The target was a flowering-plant (Mesangiospermae) protein listed as angiotensin-converting enzyme 2, possibly one domain of it.

Target sequence: MAADSSSAAYIRMVQHLIEKCLIFHMSEDECMEALSKHADIKPVITRTVWKELEKENKEFFEAYKRFNKEDRMSEAETTQKILQILSSVDSSNTTNSSNNNNNNQHDSD

Starting minibinder sequence: SELKRLFIEAKELLRPGSKYPKEAQPLLLIALIIYELINELESSGDISKEAKEMLKNAKKIEKLLHPQLREIIKKLKEENAQ

All structures and binding effects described here were predicted by computation, and none was measured in a laboratory.

## Round 1

Given Q25→S and I34→W, both in its second helix, the binder was predicted to bind far worse than the starting design. Serine kept the hydrogen bond to target T79 but lost glutamine's packing against E75 and T78. Tryptophan retained the contact with target L17 and also reached A39. Lost packing or crowding by the large ring could have been responsible. The starting sequence remained the working design.

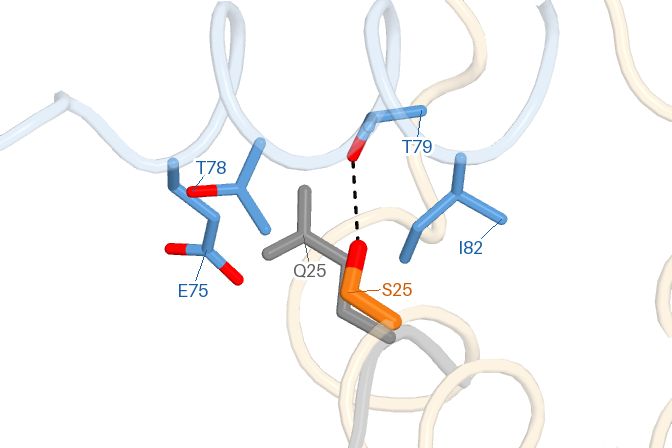
Q25→S beside target E75, T78, T79 and I82, with the old side chain gray, the new one orange and target residues blue. The close-ups each come from a single predicted structure, whose polar contacts are dashed; the text follows the consensus of the predictions, so the two can differ.

## Round 2

According to the model, L32→A in the second helix probably did not alter affinity. Alanine, though much smaller than leucine, still touched target I85, and binder N39 gained a contact with target V89. The extra bulk appeared dispensable in this setting, but the substitution was not kept.

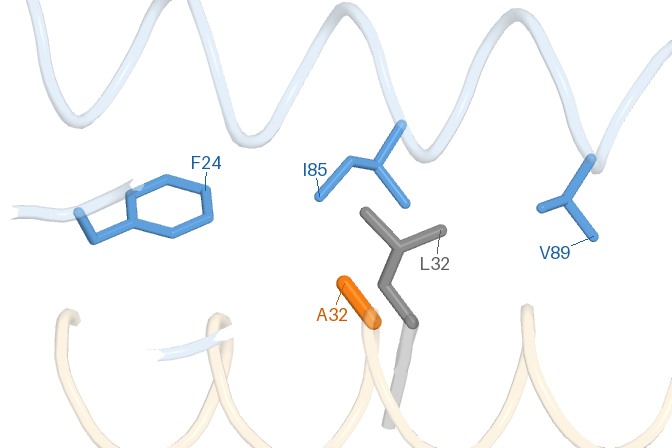
L32→A with target F24, I85 and V89.

## Round 3

With F7→I in the first helix and L29→I in the second, the binder's predicted hold on the target tightened. Isoleucine at position 7 lay against target L86, as phenylalanine had. At position 29, isoleucine preserved leucine's contacts with target F24 and M26 and added T78.

Isoleucine branches closer to the backbone than leucine, a shape that may have suited this largely nonpolar patch, although neither substitution was tested alone. Both entered the working design.

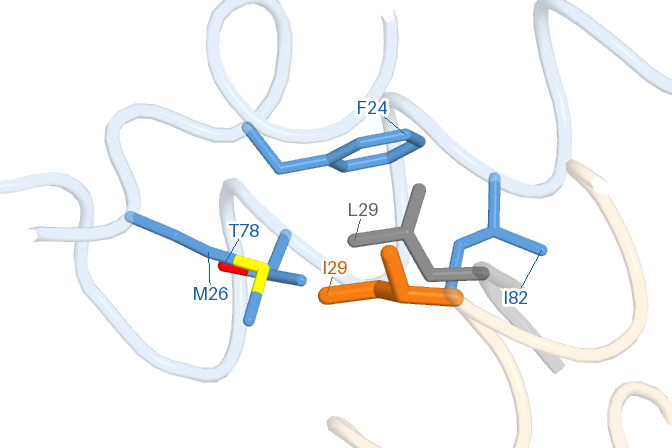
L29→I among target F24, M26, T78 and I82.

## Round 4

The modelled interface with E12→S and E23→Y was about as good as that of the working design. Position 12, in the binder's first helix, made no lasting target contact with either side chain. In the second helix, tyrosine gave up glutamate's salt bridge to target K37 and only grazed H38, suggesting that this charge pair contributed little. Neither substitution was retained.

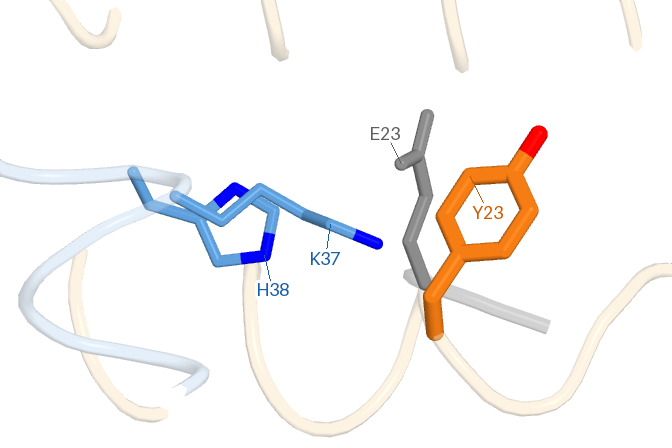
E23→Y near target K37 and H38.

## Round 5

When L32→A was made in the binder now carrying I7 and I29, it was predicted to improve binding. Leucine had touched target I82, I85 and L86, and alanine kept the first two. Elsewhere, binder I33, E36 and L64 gained contacts with target F24, I85 and A39, respectively. Binder Q25 lost its hydrogen bond to target T79, while binder I30 and E53 parted from target H38 and A9.

The smaller side chain may have let the helices settle differently against the target. The same substitution had been neutral in round 2, so its value apparently depended on the surrounding residues. A32 was carried forward.

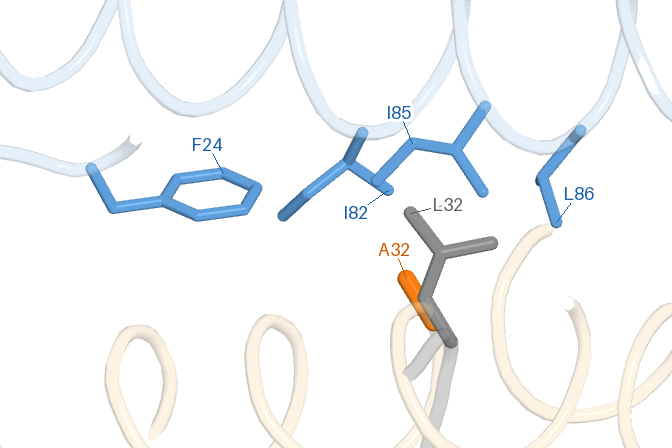
L32→A with target F24, I82, I85 and L86.

## Round 6

In the model, I29→M together with Q68→F lowered affinity sharply. Methionine met the same target residues as isoleucine: F24, M26 and T78. In the third helix, phenylalanine still rested against target H38 but could not replace glutamine's hydrogen bonds to that residue's backbone and side chain. Their loss was a plausible cause, although a cost from the more flexible methionine could not be excluded. The pair was discarded.

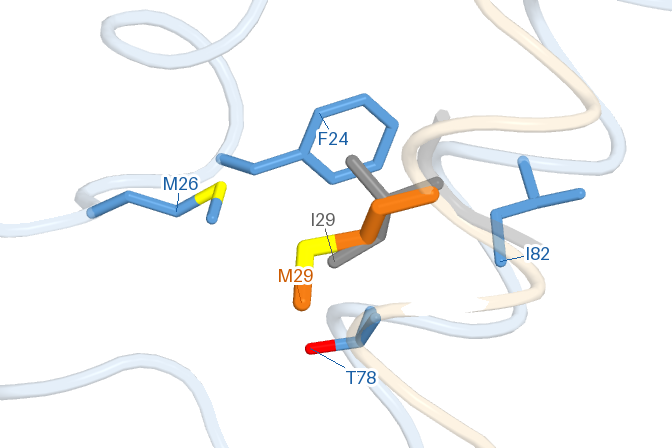
I29→M among target F24, M26, T78 and I82.

## Round 7

With K11→L in the first helix and M54→E in the third, the computed grip on the target strengthened. Leucine kept lysine's contacts with target T79 and L83 and added I82, placing an uncharged side chain on a mostly hydrophobic surface. Glutamate maintained methionine's contact with target M13 while forming a salt bridge to R12 and a hydrogen bond to H16.

Among other shifts, binder Q25 gained a hydrogen bond to target T78, and binder A32 lost contact with target I85. Both substitutions made chemical sense, so the gain could have come from either or both. They joined the working design together.

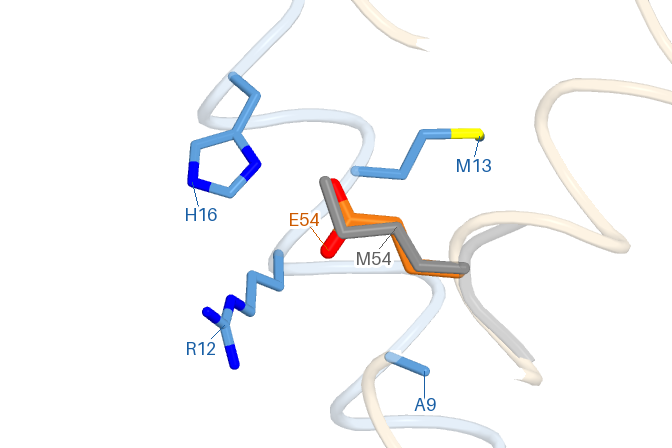
M54→E beside target A9, R12, M13 and H16.

## Round 8

The interface predicted for P21→Q and Q25→I, both in the second helix, roughly equalled that of the working design. Glutamine at position 21 added a hydrogen bond to target E75, which proline had only touched. Isoleucine lost the hydrogen bond to target T78 and scarcely reached it. The effects may have cancelled, or both may have been small, and neither substitution was kept.

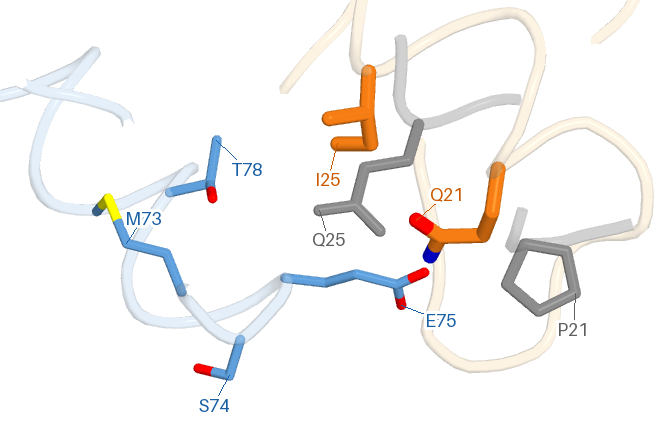
Q25→I and P21→Q near target M73, S74, E75 and T78.

## Round 9

A binder given Q25→I and I33→M was expected to bind no differently. Isoleucine at position 25 leaned on target T78 without a hydrogen bond. Farther along the second helix, methionine kept the contacts with target L17 and K20 but exchanged F24 for C21. One hydrophobic side chain seemed able to stand in for another there, and the working design stayed as it was.

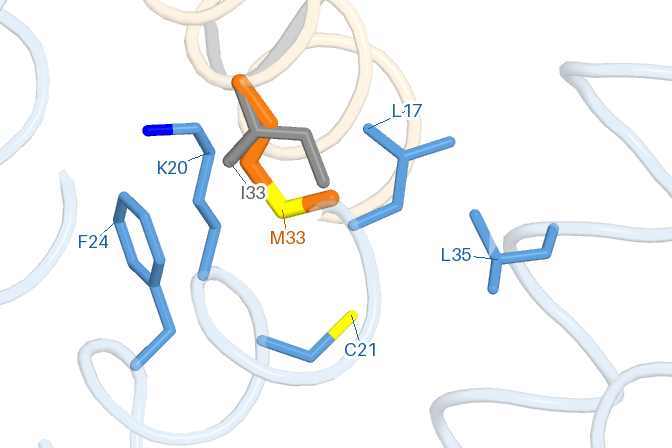
I33→M among target L17, K20, C21, F24 and L35.

## Round 10

By the model's estimate, E36→W in the second helix and A58→M in the third probably left affinity unaltered. Tryptophan sacrificed the salt bridge to target K20, still touched K20 and I85, and extended to I23 and V89. Methionine settled against target M13, which alanine had only brushed, and binder Y35 gained a hydrogen bond to target D90. The added contacts may merely have compensated for the lost charge pair. Both substitutions were dropped.

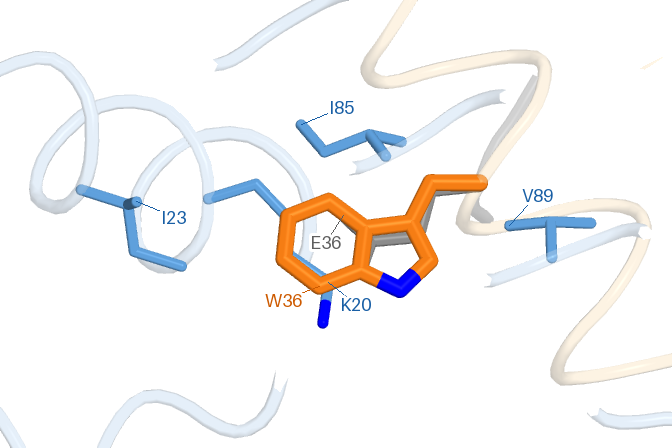
E36→W with target K20, I23, I85 and V89.

## Round 11

With N57→F and Q68→D in the third helix, the predicted hold was essentially unchanged. Asparagine had contacted only target M13, whereas phenylalanine also covered S6, A9 and Y10. Aspartate kept a hydrogen bond to target H38 but lost glutamine's packing and its bond to that residue's backbone. Compared with round 6, this hinted that a polar partner for H38 mattered, though the accompanying substitutions differed. The pair was not adopted.

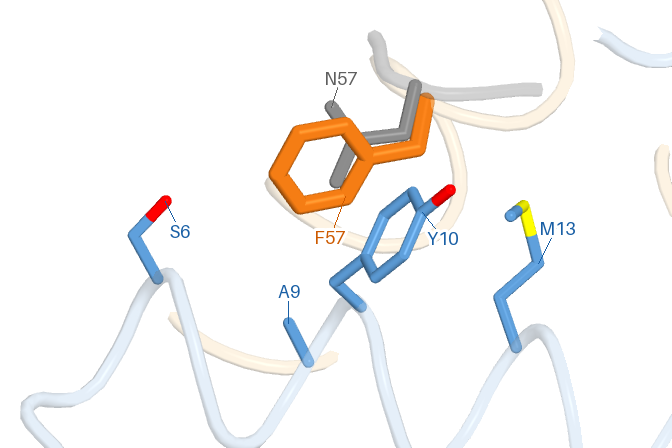
N57→F beside target S6, A9, Y10 and M13.

## Round 12

For Q25→I with Y35→E, the computed interface was on a par with that of the working design. Isoleucine again lost the hydrogen bond to target T78 and barely met it. Glutamate, also in the second helix, retained tyrosine's contact with target V89 but not with L86. The aromatic ring therefore seemed inessential, but neither substitution was carried forward.

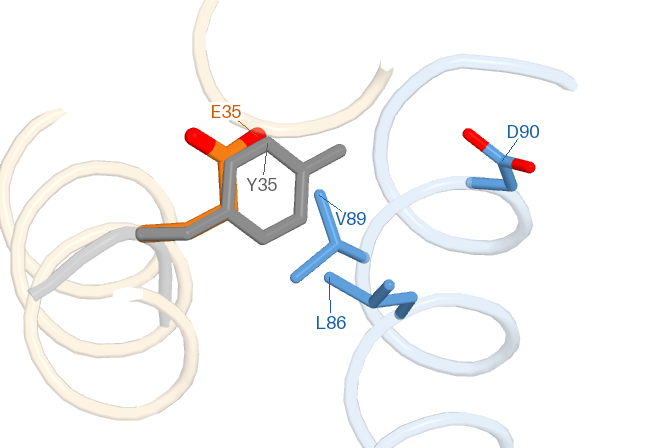
Y35→E near target L86, V89 and D90.

## Round 13

Given L14→M and Q25→K, the binder was predicted to bind about as well as before. Neither leucine nor methionine at loop position 14 made a persistent target contact. Lysine stayed against target T78 but hydrogen-bonded to the backbone of target M73 instead of to T78, possibly an even trade. The working design was left alone.

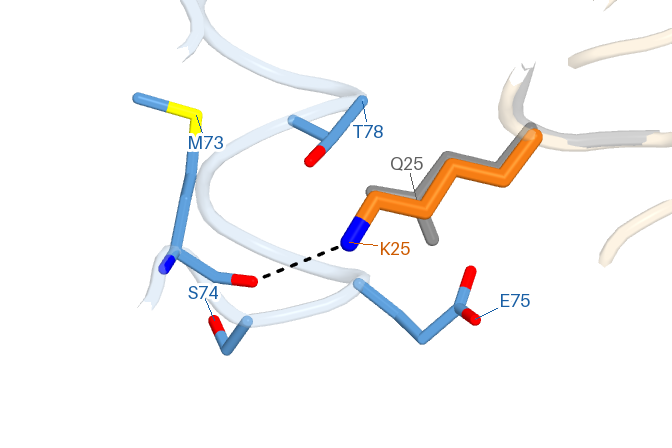
Q25→K with target M73, S74, E75 and T78.

## Round 14

The model indicated that I7→L probably had no effect on affinity. Both isomers lay against target L86, although binder K4 and I8 lost their contacts with it after the substitution. This first-helix site appeared to accept either branching pattern, and isoleucine was retained.

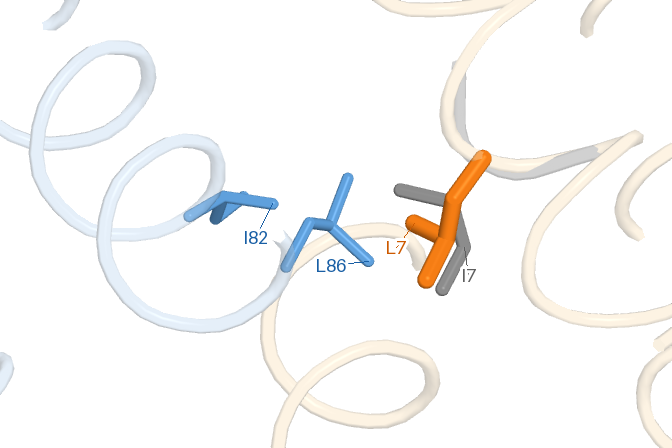
I7→L beside target I82 and L86.

## Round 15

With K4→M in the first helix, the modelled grip stayed about the same. Methionine preserved lysine's contact with target L86 but, being uncharged, lost the salt bridge to D90. Salt bridges near water often yield little net benefit, which may have been the case here. Lysine remained in place.

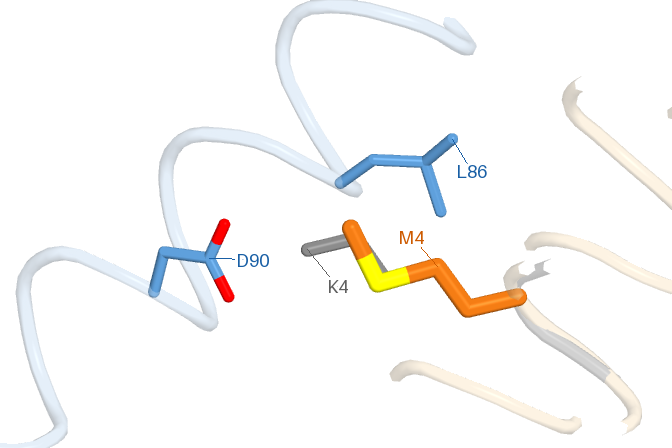
K4→M near target L86 and D90.

## Round 16

The predicted interface with K4→I and E53→G was comparable to that of the working design. Isoleucine likewise touched target L86 without pairing with D90. In the third helix, glycine left little of glutamate's contact with target A9. Binder L11 also lost contact with target I82, and binder Q25 its hydrogen bond to target T78. The contacts did not explain why these losses were tolerated. Neither substitution was kept.

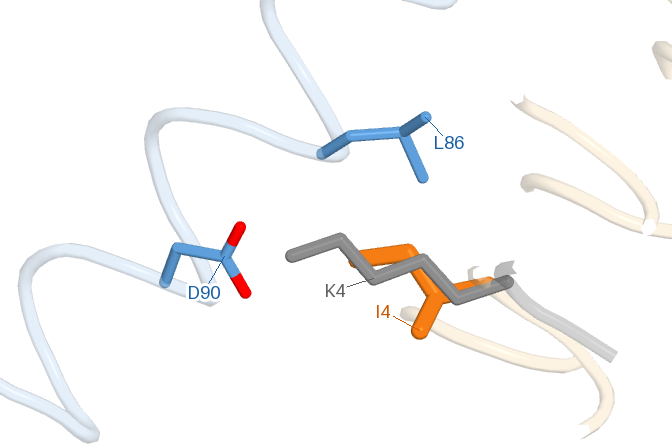
K4→I near target L86 and D90.

## Round 17

A binder given A58→L and L65→W, both in the third helix, was expected to bind far worse. Leucine at position 58 made fuller contact with target M13 than alanine had, and tryptophan took the old leucine's place against target H38. Binder Q68 lost its hydrogen bond to the backbone of target H38, while binder K4 and L37 lost packing against target L86 and K20, respectively.

Since position 58 had tolerated methionine in round 10, crowding by tryptophan seemed the likelier cause, though it was not isolated. The pair was rejected.

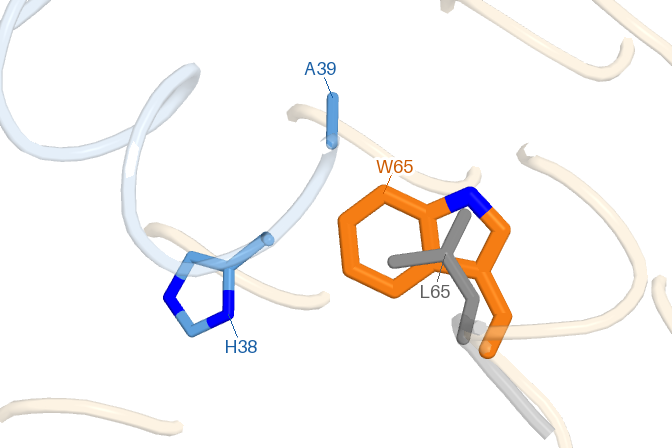
L65→W beside target H38 and A39.

## The resulting design

The best design was the one formed in round 7, carrying F7→I, K11→L, L29→I, L32→A and M54→E. It was predicted to bind far better than the starting sequence, and its interface was modelled with confidence.

Final sequence: SELKRLIIEALELLRPGSKYPKEAQPLLIIAAIIYELINELESSGDISKEAKEELKNAKKIEKLLHPQLREIIKKLKEENAQ

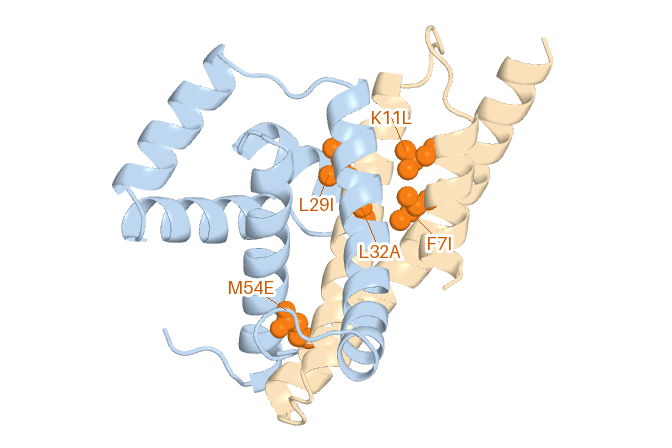
The whole final complex, with the target pale blue, the binder pale orange and side chains that differ from the start as orange spheres.

The predictions favored medium-sized aliphatic side chains on the target's nonpolar surfaces: binder I7 against target L86, binder L11 against target I82 and L83, and binder I29 against target F24 and M26. A small alanine was preferred at binder position 32 once I7 and I29 were present. Binder I30, I33, I34 and L37 extended the hydrophobic face toward target L35 and L17.

Around that face, the favored design supplied complementary polar groups. Binder E36 and E40 paired with target K20, binder E50 and E54 paired with target R12, and binder Q68 hydrogen-bonded to target H38. Binder positions 4, 23, 25 and 35 appeared more permissive, and larger side chains at 36, 57 and 58 brought no net predicted gain in the pairs tested.

The predictions argued against bulky aromatics at binder positions 34, 65 and 68, near target H38 and A39. Every large predicted loss included one of these, although always alongside a second substitution.